Designing a minibinder against MAIP1

The target was MAIP1 (UniProt Q8WWC4), the human mitochondrial m-AAA protease-interacting protein 1. The site lay along a helix of aromatic, aliphatic and basic side chains and extended onto neighbouring strands. Nothing was tested in a laboratory: all structures and effects on binding were computed.

Target sequence: STEEKPQQHQKTKMIVLGFSNPINWVRTRIKAFLIWAYFDKEFSITEFSEGAKQAFAHVSKLLSQCKFDLLEELVAKEVLHALKEKVTSLPDNHKNALAANIDEIVFTSTGDISIYYDEKGRKFVNILMCFWYLTSANIPSETLRGASVFQVKLGNQNVETKQLLSASYEFQREFTQGVKPDWTIARIEHSKLLE

The starting binder, 104 residues long: SPEKEEWSWKAFEKYKQGELDKALEIFKELVKKYPDHLEALALMGLLYLEKGDPRKAIEVLETAISMAPEHVFIYKLLGEMLQRLGKHEEAEKYRQKAERLRNE

Predicted starting complex, target first:
């Protein structure tokens, strides 16, 4: 069998699927329509994506500041518990690189949408969102092999270097009758920073 | 209606299995029985696009608009579809219509 070390292969597949595949766009719209038609008549993938972008900026900033108690209502408990040690152990410049300023999120894409029931008949929707953002954090270029580096002039003599990073956040909502309709972040990945 | 939802879910199950033609067949029968079923028409349009038939996809969505000209979601979907197909002028027409309807 050839499935050893699938985590690295899976991260690459998700990025490619969310970024480059026009058939993925059609499949995403079909699933978004099903959510609208059968779960929530107020649902719009466009409006969801805008809200997810705001949530990403907010959550990534709180993560970079190690403010985990403020994340307890936004991020699944198991995910937050696993992230605490990883984030806390990062060098300060890597922690700073986690934070995405809303105005510097240059590309947002929708990845996989999963609509499913568990064995108890509870209805779930998971939506994977991928974000590409610029950061001024000073991370050695050898650590971010392949990352694009941009130079921004502030006045004639000031140059600011920006690096392009990506992150994937998976949002989950239970649509079972009687359950409050809230989205929770069920998975967080920051490429090259949180492996 | 429970029947409409059941048939639509059956079609979605076929779609998940990769059986696009069977899913389309179910939606075609559903639309025969319920000609103003906007959800079925919208899904048929998306399935035609996945099959590589954008002309049929547009035709089906325009049929949905003719039957429910006040439904903002269909205009937004058609605008997005046309934008992806490179038909920017037509896409803008439908996006502007959706915006006007939202403000009413």

The first step was H71Y, and predicted affinity rose. The starting design could not be placed reliably on the target, and the new binder Tyr71, in a loop, made no lasting contact, so the contacts did not explain the gain. This variant became the current lead.

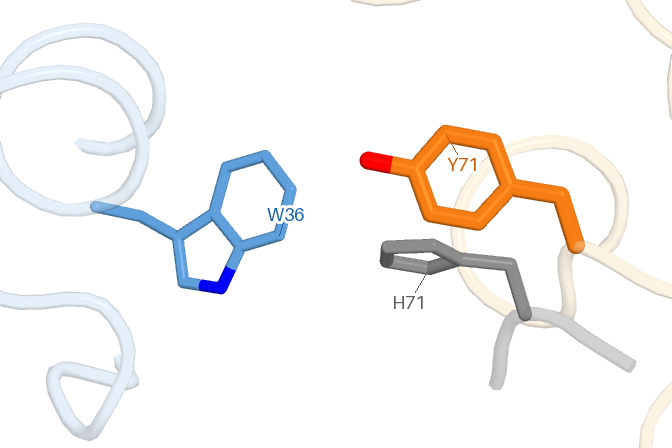
H71Y with target Trp36, showing the old side chain in gray, the new one in orange and target residues in blue. Throughout, dashed lines are the polar contacts of just the one model drawn; the description keeps to bonds found in a majority of the models.

Next came E39W, L49E and R84M, and the modelled interface deteriorated sharply, leaving the lead unchanged. Binder Glu39 had formed a salt bridge with target Lys41, Leu49 had rested on target Val26, and Arg84 had met target Trp25 and hydrogen-bonded to Ser20. Afterwards there was no dependable pose. Losing a charge pair or putting a carboxylate against valine could each have been responsible.

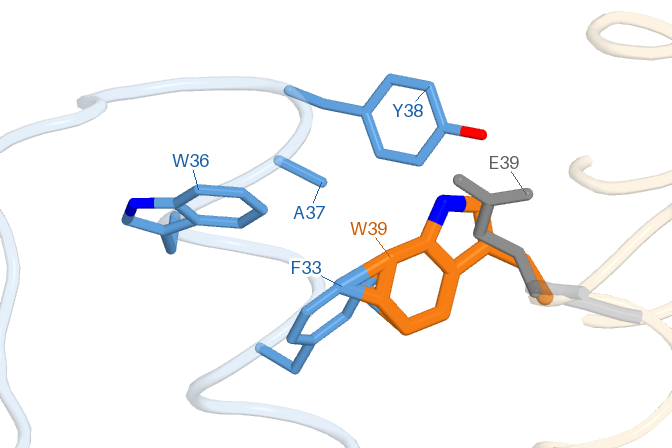
E39W with target Phe33, Trp36, Ala37 and Tyr38, the old binder overlaid on the new pose.

With K16E and L49K, predicted affinity probably fell, and neither edit was kept. Binder Lys16 had only grazed target Ile115, while Leu49 had covered target Val26; the variant's placement was uncertain. This hinted again that charge suited binder position 49 poorly.

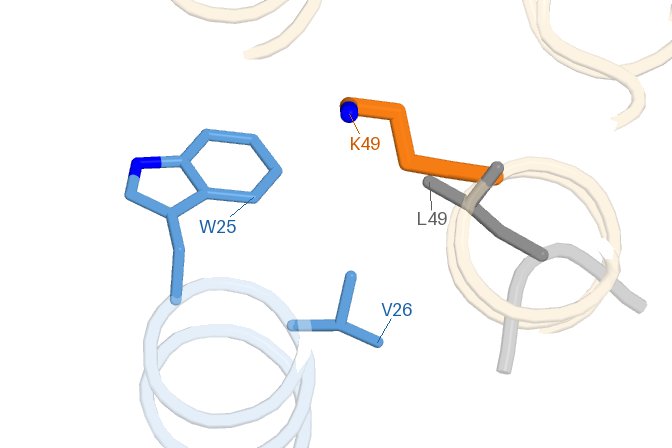
L49K with target Trp25 and Val26.

Combining K16E, Y71H and R84E left predicted affinity about level, and the lead stood. Binder Glu16 formed a salt bridge with target Lys31, His71 had no steady partner, and Glu84 met target Pro22 in place of Ser20 and Trp25. The pose shifted: binder Glu39 and Leu43 gained packing, but Ser8 and Trp9 left target Tyr38, and binder Tyr15 left target Ile30. Gains and losses apparently cancelled.

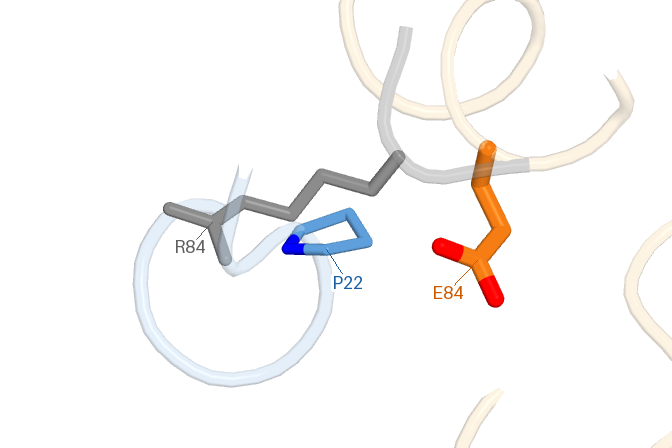
R84E with target Pro22, the old binder overlaid on the new pose.

The set A42V, L77Q and R84E was computed to be strongly favorable and became the current lead. Binder Val42 lay against target Phe33, as alanine had, and Gln77 reached the same ring, where leucine had made no steady contact. Binder Glu84 kept target Trp25 but lost the hydrogen bond to Ser20. Fuller packing around Phe33, or less positive charge near a basic helix, may have helped, though no edit was isolated.

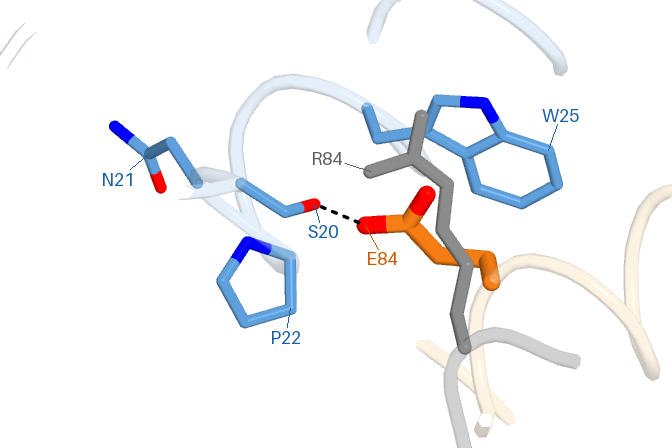
R84E with target Ser20, Asn21, Pro22 and Trp25.

After L49F and E84M, the modelled interface improved slightly, and both were carried forward. Binder Phe49 spread beyond target Val26 to Pro22 and Trp25, while Met84 added target Pro22 to its contact with Trp25. Among other changes, binder Tyr71 replaced Phe73 on target Trp36, and binder Glu80 lost its salt bridge to target Arg29. Broader hydrophobic coverage plausibly just outweighed the losses.

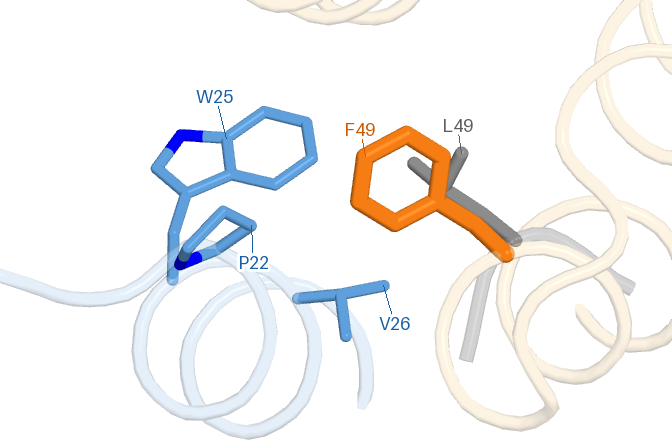
L49F with target Pro22, Trp25 and Val26.

The following step made W9Y, L43M, L46I and F49I; predicted affinity fell steeply, and the set was discarded. Binder Trp9 had contacted target Tyr38, Phe39 and Ile115, while the other three had lined the target helix from Pro22 to Leu34. No reliable binding mode remained. The edits looked conservative, but isoleucine branches close to the backbone and may have fitted this helical face badly. The cause could not be assigned to any one edit.

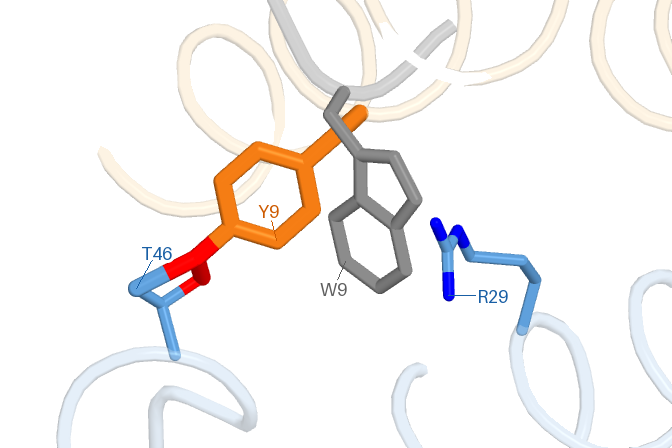
W9Y with target Arg29 and Thr46, the old binder overlaid on the new pose.

Together, K16D, Y71W, Q77V and M81L were computed to be slightly unfavorable, so the lead remained. Binder Asp16 paired with target Lys31, Trp71 touched target Phe33 as well as Trp36, and Leu81 stayed on target Trp25. However, binder Val77 lost the contacts glutamine had by then made with target Trp25 and Arg29, and binder Phe49 also left Trp25. Thinner packing there may have offset the gains.

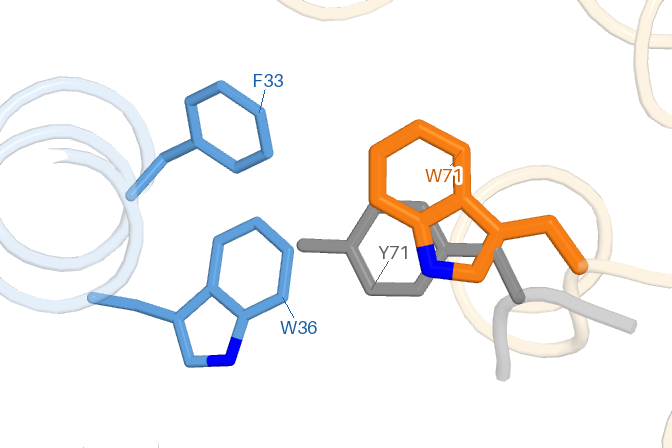
Y71W with target Phe33 and Trp36.

With K16Q, V42A, F49M, Q77L and M84Q, predicted affinity rose slightly, and all five entered the current lead. Binder Gln16 had no steady partner, Ala42 kept target Phe33, and Leu77 kept only target Arg29. Binder Met49 and Gln84 narrowed their contacts to target Val26 and Trp25, respectively. Meanwhile binder Leu46 moved from target Val26 to Trp25 and Arg29, and binder Phe73 took target Trp36 back from Tyr71. Since the edited residues touched less, the benefit may have come from their neighbours settling.

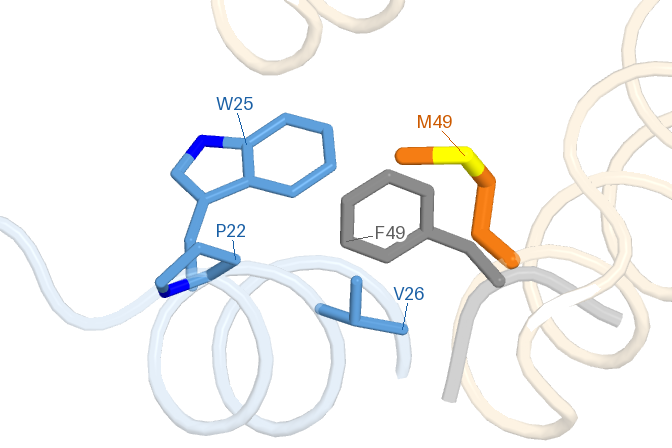
F49M with target Pro22, Trp25 and Val26.

On its own, W9F was computed to be roughly neutral and was not adopted. The smaller ring kept target Tyr38, Phe39 and Ile115 but lost Leu34. Perhaps in compensation, binder Glu5 gained a salt bridge to target Lys123, and binder His37 packed against and hydrogen-bonded to target Tyr38.

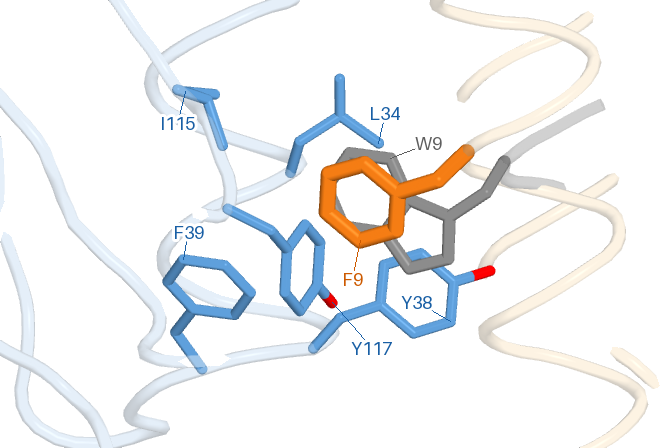
W9F with target Leu34, Tyr38, Phe39, Ile115 and Tyr117.

At the same position, W9M improved the modelled interface and gave a new lead. Binder Met9 held target Leu34 and Tyr38, exchanging Phe39 and Ile115 for Tyr117. Binder Glu5 and His37 gained the same contacts as with phenylalanine. Both smaller side chains seemed to make room for these polar interactions, but flexible methionine did so without giving up target Leu34.

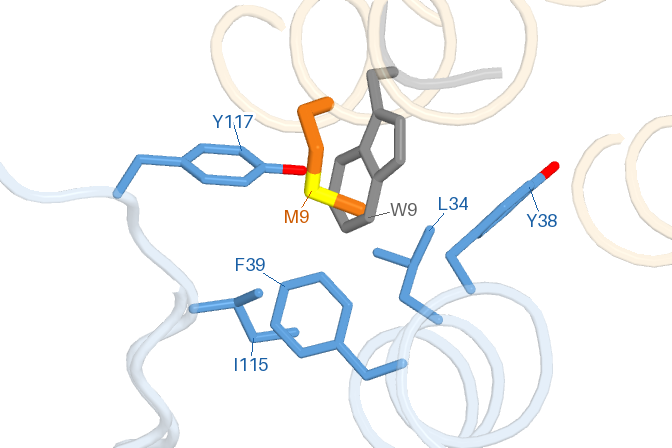
W9M with target Leu34, Tyr38, Phe39, Ile115 and Tyr117.

The pair E50M and E80Q was computed to be highly unfavorable and was dropped. Binder Glu50 had formed a salt bridge with target Arg27, and Glu80, resting on target Trp25, had regained its bridge to Arg29. The variant took a different pose, with binder Met50 on target Gly146, Ala147, Val149 and Leu164, and Gln80 on target Phe150. The acids had probably helped position the binder on the basic helix.

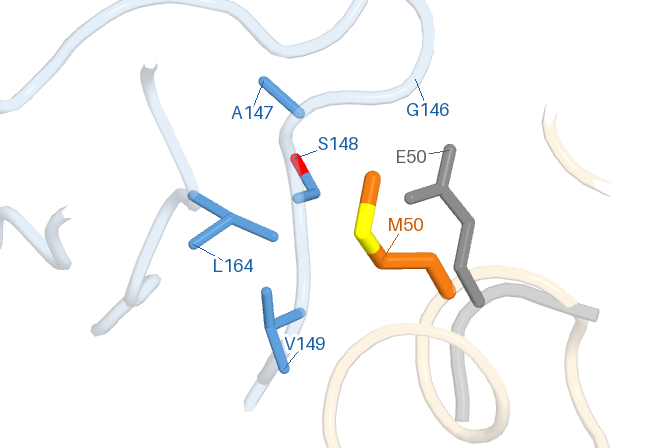
E50M with target Gly146, Ala147, Val149 and Leu164, the old binder overlaid on the new pose.

When E80K was tried alone, predicted affinity fell sharply, and the lead kept its glutamate. A lysine in place of the acid that had paired with target Arg29 left no trustworthy pose. Repulsion was a likely cause, since an earlier lead had tolerated merely losing that salt bridge.

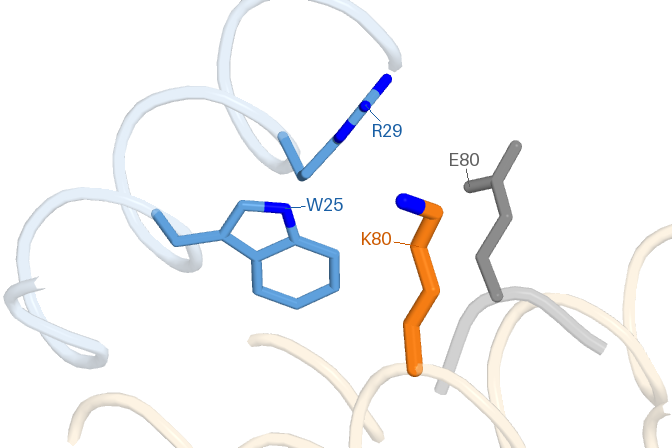
E80K with target Trp25 and Arg29.

With M9W, L47F and Y71H, the modelled interface deteriorated, and the edits were set aside. Binder Phe47 leaned on target Ile30, which leucine had only brushed, and position 71 still had no steady partner. Binder Trp9 regained target Phe39 and Ile115 but left Tyr117. Binder Glu5 lost its bonds to target Tyr117 and Lys123, and binder His37 lost its packing on target Tyr38. This largely reversed the effects of W9M, suggesting that tryptophan contributed to the loss.

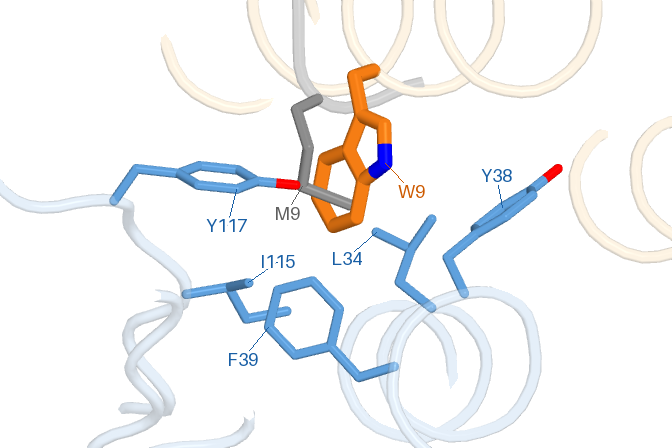
M9W with target Leu34, Tyr38, Phe39, Ile115 and Tyr117.

The best design overall was therefore the lead from the W9M step, which differed from the start by W9M, K16Q, L49M, H71Y and R84Q. Its interface was confidently modelled, and its predicted affinity was far above that of the starting binder.

Final sequence: SPEKEEWSMKAFEKYQQGELDKALEIFKELVKKYPDHLEALALMGLLYMEKGDPRKAIEVLETAISMAPEYVFIYKLLGEMLQQLGKHEEAEKYRQKAERLRNE

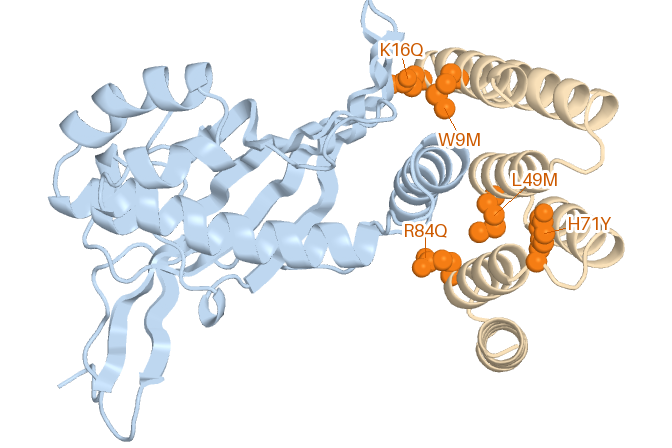
The final complex, with the target in pale blue, the binder in pale orange and side chains that differ from the start as orange spheres.

The predictions favored a hydrophobic binder face along the target helix. Binder Ala42, Leu43, Leu46 and Phe73 surrounded target Phe33; Phe12 and Tyr15 covered target Leu34 and Ile30, respectively; and Met81 and Gln84 met target Trp25. Methionine was preferred over the aromatics tried at binder position 9, alongside polar contacts from Glu5, Ser8 and His37. Leucine, phenylalanine or methionine served at binder position 49, against target Val26.

Around that face, the predictions favored acids opposite the target's bases: binder Glu5, Glu39, Glu50 and Glu80 paired with target Lys123, Lys41, Arg27 and Arg29, respectively. The clearest thing to avoid was a positive charge at binder position 80. On the weaker evidence of combined edits, the predictions also disfavored charge at position 49, neutralizing positions 50 and 80 together, and reshaping several central hydrophobic residues at once.